Nanobody substitutions against an Andropogoneae helical-domain protein

The starting design is a 122-residue nanobody modelled against a bifunctional inhibitor/plant lipid transfer protein/seed storage helical domain-containing protein from Andropogoneae. All structures and changes in binding here are computed, not measured.

Starting nanobody: QVQLQESGGGSVQAGGSLTLSCAASGYSISKYYMGWFRQAPGKENEGVAAIDPSGSESTYADSVKGRFTISRDNAKDTVYLRMNSLKPEDTAIYYCASLYIDESLGTLKIYWGQGTQVTVSS

Target, possibly a single domain: MMYTKVILRLMAFSLVFSMLVTHQACGEEDCYEDKEAVKSRCKKSINIVGNFVEPTAKCCEKVRASNMACICRKITAKEQLLVLSVVKLVQVARKCGNPVAAGSKCGIWTIPPAVGAQA

Structure prediction before any mutation:
Amino acid sequence: MMYTKVILRLMAFSLVFSMLVTHQACGEEDCYEDKEAVKSRCKKSINIVGNFVEPTAKCCEKVRASNMACICRKITAKEQLLVLSVVKLVQVARKCGNPVAAGSKCGIWTIPPAVGAQA
Amino acid sequence: QVQLQESGGGSVQAGGSLTLSCAASGYSISKYYMGWFRQAPGKENEGVAAIDPSGSESTYADSVKGRFTISRDNAKDTVYLRMNSLKPEDTAIYYCASLYIDESLGTLKIYWGQGTQVTVSS
């Protein structure tokens, strides 16, 4: 009885883990909805024109719930050129507590490395 | 010194056409994405059209798709926006922009032109 329940839980965990790994491997599909939501909720903060505007609570809520590295990889040339600033998007991610790693790409932009930390 | 200068703006009646030009000086545009943006009174700036460095791919805002055509002539360092079937809603200051990436610093800069007024009367 106890072994059967433990085995079933381990098998369920393994299936959930496989789905999570498969989901992460297909995360590009999932982050499309998150990308569109971030674009909408954070519009004022990531607008390609004008000064940086601090992200709202609604913007940060979505950013913290999103895979921002995946979103960065899915930024199209159209979006980067007409809709949003990838520089501001990365700043929003940092300010919301879900930063994108230095040295990775966001759209066509390479995020500056954190080499200055050696100071 | 990098500069972008728009020309070709003016007043037209609804249904009319205009072609905007954007001449770059101080650099070659052949390596850069180029775009057109506009700002109508009381509204935020919006992206209108953009074109990749080779001129092989272009993209448009939904509001202008099928009416506007972006093109580039890298030999002349000039970008164009052909605007057909103009509507009063297209009235705005139109800005040319170039997207510059400094790979050594990892920075992304947008160079803005001076703007040219387009007015479409009904």
């Amino acid at each position: 009885m106890m072994y059967t329940k433990v085995i079933l839980r381990l098998m369920a965990f393994s299936l959930v883990f496989s789905m999570l790994v498969t989901h992460q491997a297909c995360g590009e599909e999932d982050c499309y909805e998150d990308k569109e939501a971030v674009k909408s909720r954070c519009k004022k903060s990531i607008n390609i024109v004008g000064n940086f505007v601090e992200p709202t609570a609604k913007c940060c809520e979505k950013v913290r719930a999103s895979n921002m590295a995946c979103i960065c990889r899915k930024i199209t040339a159209k979006e980067q050129l007409l809709v949003l600033s990838v520089v501001k998007l990365v700043q929003v991610a940092r300010k919301c507590g879900n930063p994108v790693a230095a040295g990775s790409k966001c759209g066509i932009w390479t995020i500056p490395p954190a080499v200055g930390a050696q100071a | 010194q990098v500069q972008l200068q728009e020309s070709g703006g003016g007043s037209v009646q609804a249904g009319g056409s205009l072609t905007l030009s954007c001449a770059a000086s101080g650099y070659s545009i052949s390596k850069y994405y180029m775009g057109w943006f506009r700002q109508a009174p009381g509204k935020e700036n919006e992206g209108v059209a953009a074109i990749d460095p080779s001129g092989s791919e272009s993209t448009y805002a939904d509001s202008v798709k099928g009416r506007f055509t972006i093109s580039r002539d890298n030999a002349k360092d000039t970008v164009y926006l052909r605007m057909n079937s103009l509507k009063p809603e297209d009235t705005a200051i139109y800005y040319c922009a170039s997207l510059y990436i400094d790979e050594s610093l990892g920075t992304l800069k947008i160079y803005w032109g001076q703007g040219t007024q387009v007015t479409v009367s009904s």

Numbering runs sequentially along each chain, without an antibody scheme. Binder Tyr33 (CDR1), Phe37 (framework), Ala50 and Thr59 (CDR2) and Leu99 (CDR3) gather around the target's helical Leu81 and Leu82. The framework also covers target loop residues Ile48 and Val49, while CDR3, which includes positions 99 to 110, reaches target Val87, Ile108 and Trp109. Substituted residues are always the binder's.

1. Leu99 goes to Ser, Gly106 to Ile and Ile110 to Val. In the baseline, Leu99 contacts target Leu81, the Gly106 backbone hydrogen-bonds to target Trp109, and Ile110 meets target Ile48. The variant is predicted to bind more weakly. No reliable pose emerges, so lost hydrophobic packing is only a possible cause.

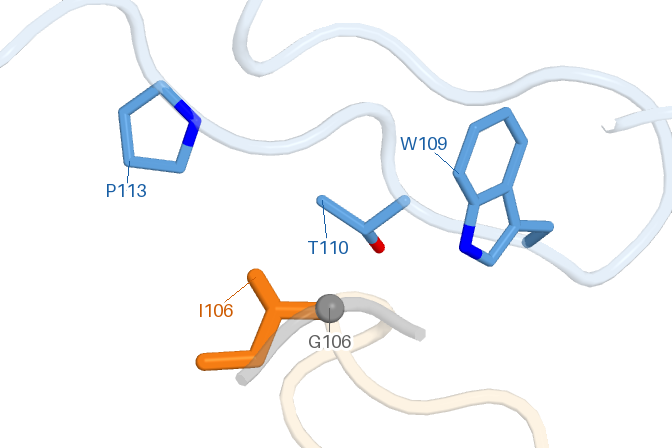
Gly106 to Ile is overlaid on the baseline pose near target Trp109, Thr110 and Pro113, with the old residue gray, the new orange and the target blue. Each close-up shows one of several predicted models, with close polar atoms joined by dashes; the text counts only contacts that most of the models share.

2. Tyr33 goes to Thr, Ala50 to Ser and Leu99 to Ser. All three originals touch target Leu81, with Tyr33 also reaching target Ile108 and Ala50 target Leu82. The modelled interaction gets weaker. Placement is uncertain, but small hydroxyl side chains probably cover these leucines poorly.

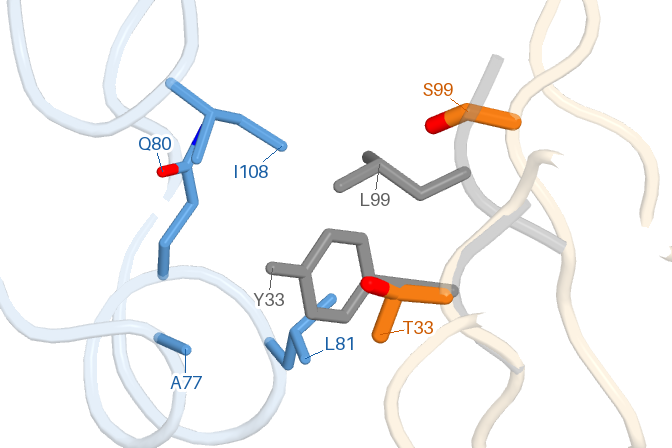
Tyr33 to Thr and Leu99 to Ser are overlaid near target Leu81 and Ile108.

3. Ala50 goes to Val, Leu99 to Ser and Ile101 to Thr, changing residues that cover target Leu81, Leu82 and Ile108. The result is inferior by the score, with no dependable pose. Ser99 is common to variants 1 to 3 and therefore suspect, though none isolates it.

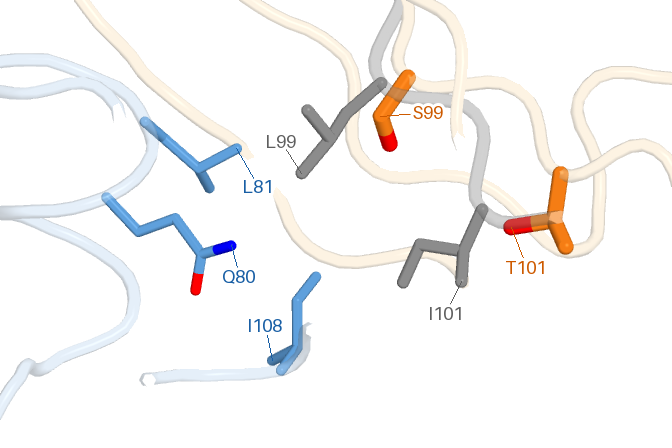
Leu99 to Ser and Ile101 to Thr are overlaid near target Gln80, Leu81 and Ile108.

4. Tyr33 goes to Asn, Leu105 to Ile and Leu108 to Val. Tyr33 lies against target Leu81 and Ile108, Leu105 grazes target Pro112, and binder Leu108 contacts target Val87 and Trp109. Predicted binding is about unchanged, and the baseline stays. Asn33 keeps only target Leu81, which binder Ile101 now also touches; Val108 moves to target Ile48, and Ile105 brushes target Val87 and Trp109. Gains may offset losses.

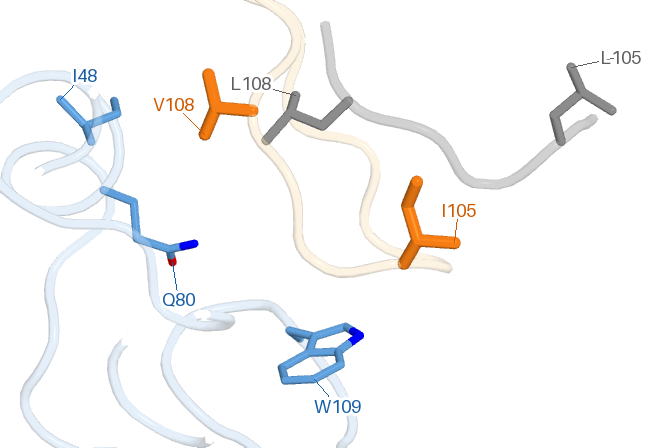
Leu108 to Val and Leu105 to Ile appear with target Ile48, Gln80 and Trp109.

5. Ile101 goes to Pro, Leu108 to Ser and Lys109 to Met. Ile101 rests on target Ile108 and Leu108 on target Val87 and Trp109; Lys109 has no steady partner. The variant is predicted to bind far more tightly and becomes the baseline. Of the new residues, only Ser108 holds a contact, with target Val87. The pose shifts, however: binder Glu44 and Asp62 form salt bridges with target Lys43 and Lys78 respectively, and binder Tyr100 hydrogen-bonds to the target Gln80 backbone. The gain plausibly comes from a reshaped CDR3 reseating the nanobody.

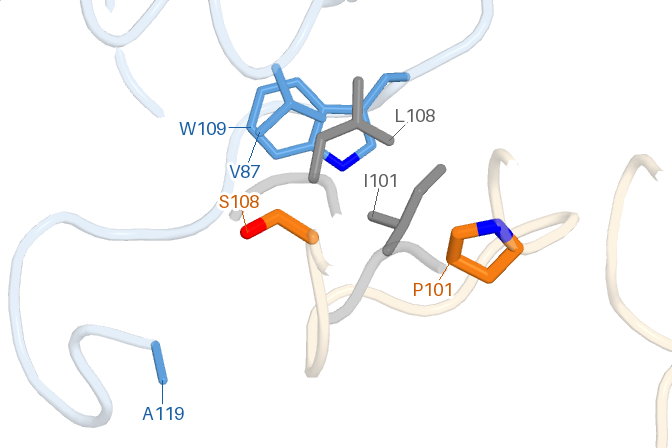
Leu108 to Ser and Ile101 to Pro appear with target Val87 and Trp109.

6. Ser58 goes to Thr in CDR2, Tyr100 to Ile and Glu103 to Gly. Only Tyr100 steadily engages the target, hydrogen-bonding to its backbone at Gln80, Leu84 and Val86 and contacting its Leu81, Val86, Val87 and Ile108. The substitutions are predicted to stabilize the complex and are carried forward. Ile100 nestles among target Gln80, Val86, Ile108 and Trp109, while Gly103 grazes target Thr110. Binder Pro101 and Ser108 now meet target Trp109, and framework Tyr95 gains target Val49. Packing around the tryptophan may outweigh the lost hydrogen bonds.

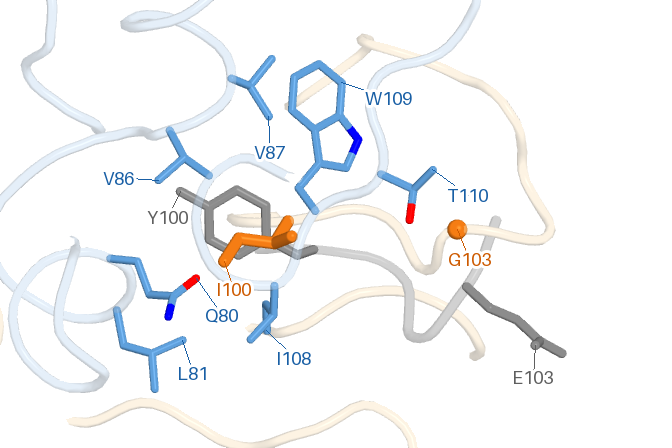
Tyr100 to Ile and Glu103 to Gly appear with target Gln80, Val86, Ile108, Trp109 and Thr110.

7. Tyr33 goes to Phe, Leu99 to Thr and Gly106 to Leu. Tyr33 contacts target Leu81 and Ile108, Leu99 spans target Ile48 and Leu81, and Gly106 skims target Pro112. The modelled interaction gets stronger, making this the baseline. Phe33 and Leu106 keep the same partners, and Thr99 retains only target Ile48. Dropping the tyrosine hydroxyl may suit a nonpolar patch, but the contacts do not explain the gain.

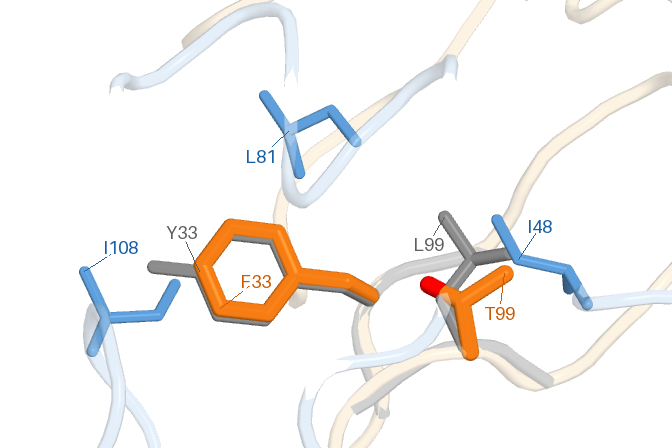
Tyr33 to Phe and Leu99 to Thr appear with target Ile48, Leu81 and Ile108.

8. Gly103 goes to Leu, Leu106 to Val and Ile110 to Arg. The first two only brush the target, whereas Ile110 now lies on target Val87 and Lys88. The variant is predicted to bind far more weakly. In a shifted pose, Arg110 hydrogen-bonds to the target Ile48 backbone, and binder Tyr95 loses target Val49. A positive charge probably fits badly beside a valine and a lysine.

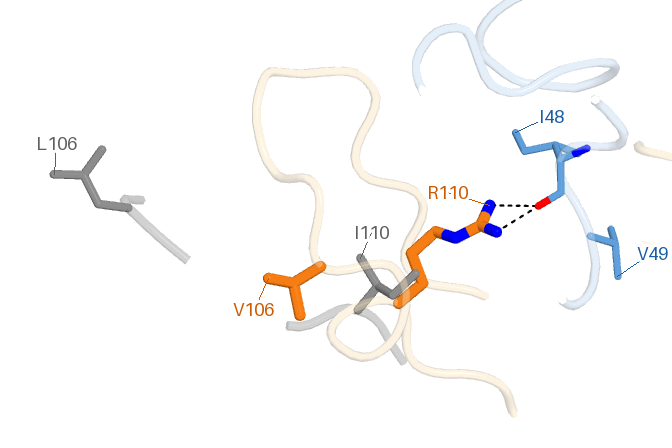
Ile110 to Arg and Leu106 to Val appear with target Ile48 and Val49.

9. Ala50 goes to Ser, Thr99 to Ser and Ile110 to Gln. Ala50 touches target Leu81, Thr99 target Ile48, and Ile110 target Val87 and Lys88. These changes are predicted to diminish binding sharply. The pose moves, Ser99 and Gln110 disengage, and Ser50 only skims the target leucines. Making three nonpolar contacts more polar is the likely cost.

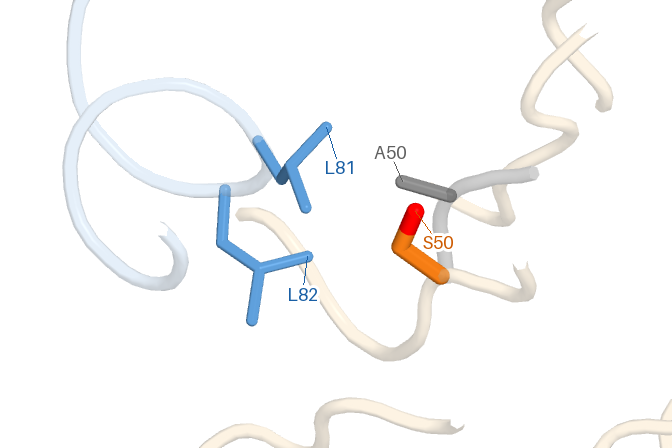
Ala50 to Ser appears with target Leu81 and Leu82.

10. Ile100 goes to Asp, Ser108 to Phe and Ile110 to Tyr. Ile100 sits among target Gln80, Val86, Ile108 and Trp109, Ser108 against that tryptophan, and Ile110 on target Val87 and Lys88. By the score, this is far inferior. The nanobody shifts, Asp100 and Tyr110 find no steady partner, and Phe108 meets target Val87. A carboxylate is probably costly to bury in the largely hydrophobic site of Ile100.

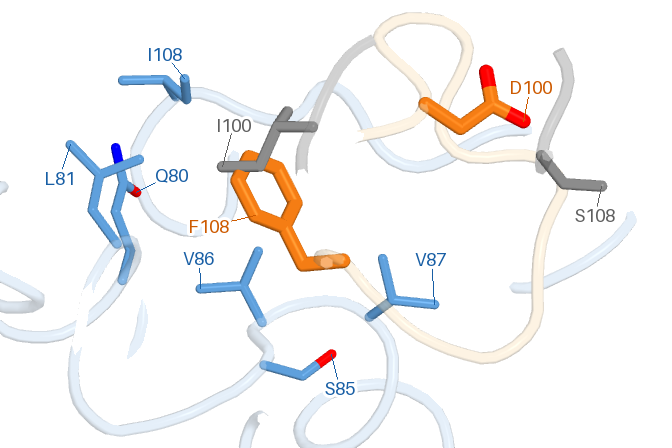
Ser108 to Phe and Ile100 to Asp appear with target Gln80, Val86, Val87 and Ile108.

11. Phe33 goes to Tyr, Pro101 to Ile and Ile110 to Glu. Phe33 covers target Leu81 and Ile108, Pro101 target Trp109, and Ile110 target Val87 and Lys88. The modelled interaction gets much weaker. As the pose shifts, Ile101 keeps the tryptophan, but Tyr33 loses target Ile108 and Glu110 makes no lasting contact. With neither charge holding target Lys88, position 110 seems to need aliphatic packing.

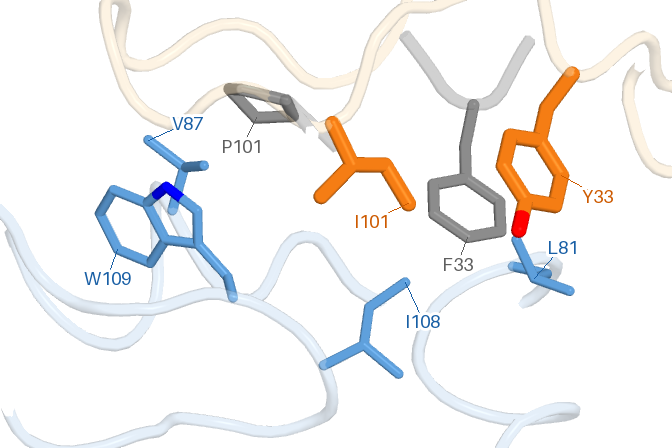
Phe33 to Tyr and Pro101 to Ile appear with target Leu81, Ile108 and Trp109.

12. Ala50 goes to Tyr, Thr99 to Ala and Ser108 to Leu. The originals contact target Leu81, Ile48 and Trp109 respectively. The set is predicted to destabilize the complex greatly. Without a trustworthy pose, crowding at positions 50 and 108 remains a guess.

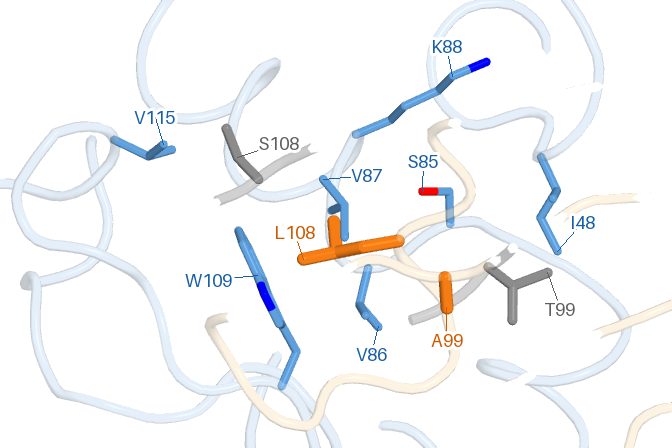
Ser108 to Leu and Thr99 to Ala are overlaid near target Ile48, Val87 and Trp109.

13. Pro101 goes to Arg, Gly103 to Asp and Ser108 to Ala. Pro101 and Ser108 both lean on target Trp109, and Gly103 grazes target Thr110. The variant is predicted to bind much more weakly. Arg101 and Asp103 hold no contact, and Ala108 only brushes target Val87. Target Trp109 also loses binder Ile100 and a backbone hydrogen bond from binder Thr107, suggesting that the loop's fit around it unravels.

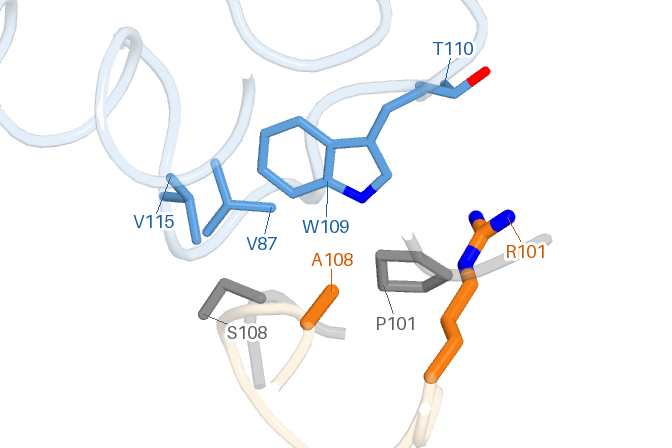
Ser108 to Ala and Pro101 to Arg appear with target Val87, Trp109 and Thr110.

14. Phe33 goes to Ile, Thr99 to Leu and Ser108 to Lys. Phe33 meets target Leu81 and Ile108, Thr99 target Ile48, and Ser108 target Trp109. The outcome is far inferior by the score, and placement is unresolved. Earlier baselines accommodate Leu99, so the lost ring or the long, charged Lys108 seems more likely responsible.

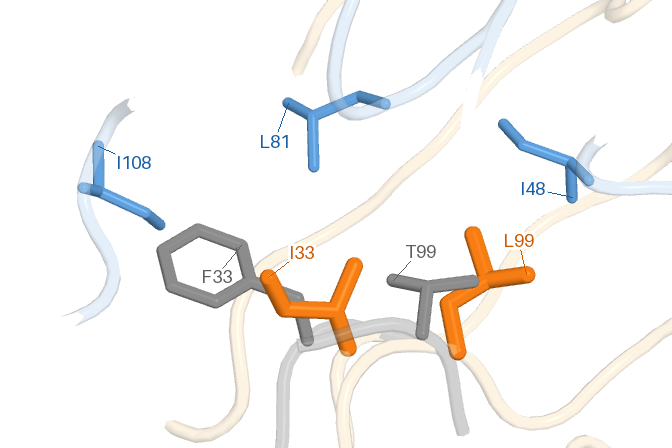
Phe33 to Ile and Thr99 to Leu appear with target Ile48, Leu81 and Ile108.

15. Phe33 goes to Leu, Ile100 to Leu and Ile110 to Pro. Phe33 and Ile100 share target Ile108 among their partners, and Ile110 covers target Val87 and Lys88. The substitutions are predicted to diminish binding greatly. No reliable pose results, although all three remain nonpolar, so side-chain shape or proline's backbone constraint may matter.

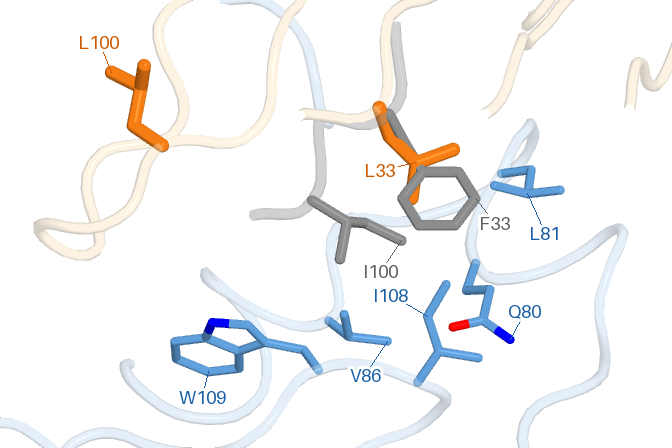
Ile100 to Leu and Phe33 to Leu are overlaid near target Leu81, Val86, Ile108 and Trp109.

16. Phe33 goes to Tyr, Ile100 to Tyr and Ser108 to Leu, restoring starting residues. Phe33 lies on target Leu81 and Ile108, while Ile100 and Ser108 both reach target Trp109. The modelled interaction gets far weaker. Tyr33 keeps both partners, but Tyr100 disengages, Leu108 turns to target Val87, and binder Thr107 loses its hydrogen bond. The remodelled CDR3 apparently has little room for these larger residues.

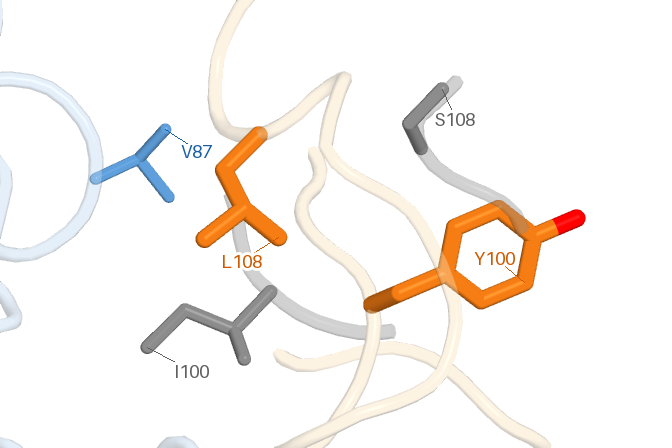
Ile100 to Tyr and Ser108 to Leu appear with target Val87.

17. Phe33 goes to Asn, Thr59 to Asn and Pro101 to Arg. Phe33 touches target Leu81 and Ile108, Thr59 target Lys78, Leu81 and Leu82, and Pro101 target Trp109. The variant is predicted to bind far more weakly and has no dependable pose. Added polarity at hydrophobic contacts is a plausible cause, though variant 4 tolerates Asn33 in another background, and Arg101 also features in the decline of variant 13.

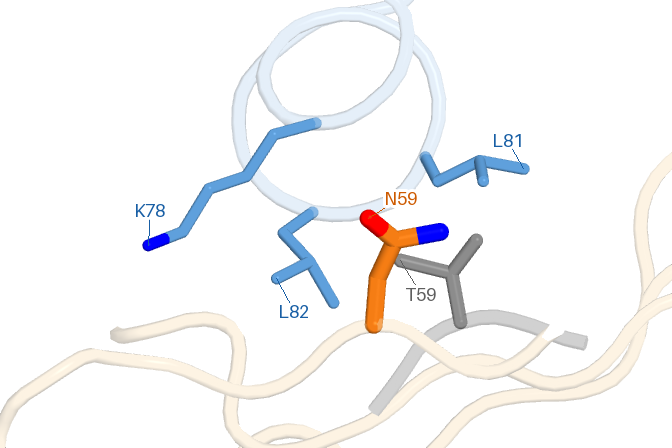
Thr59 to Asn appears with target Lys78, Leu81 and Leu82.

The best design is variant 7, which also carries the substitutions of variants 5 and 6. It has a confidently modelled interface and is predicted to bind far more tightly than the start.

Final nanobody: QVQLQESGGGSVQAGGSLTLSCAASGYSISKYFMGWFRQAPGKENEGVAAIDPSGSETTYADSVKGRFTISRDNAKDTVYLRMNSLKPEDTAIYYCASTIPDGSLLTSMIYWGQGTQVTVSS

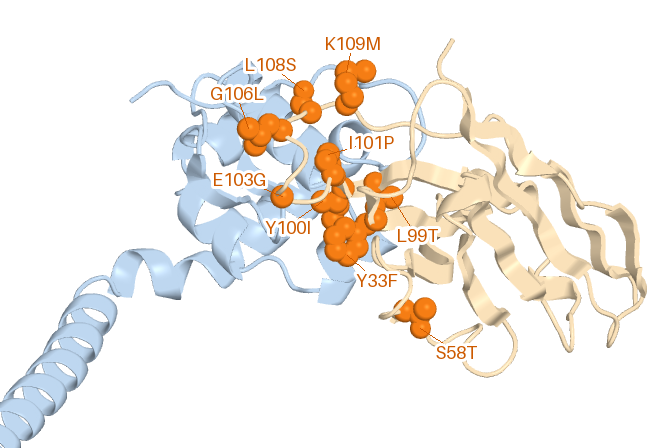
The final complex shows the target in pale blue and the binder in pale orange, with side chains that differ from the start as orange spheres.

The predictions favor closely fitted, mostly nonpolar packing, although grouped substitutions leave individual preferences as inferences. Binder Phe33, a small Ala50 and Thr59 cover target Leu81. Binder Phe37, Tyr95, Thr99 and Trp112 cover the target's Ile48 and Val49 loop, while acidic framework residues Glu44 and Asp62 pair with target Lys43 and Lys78.

In CDR3, they favor branched Ile100, rigid Pro101 and small Ser108 around target Trp109, supported by the backbone hydrogen bond from binder Thr107, plus aliphatic Ile110 on target Val87 and Lys88. In this pose they disfavor charge at binder positions 100, 101 and 110, bulk at 50 and 108, and replacements for Phe33, Ile100 or Ile110, including the hydrophobic ones tried.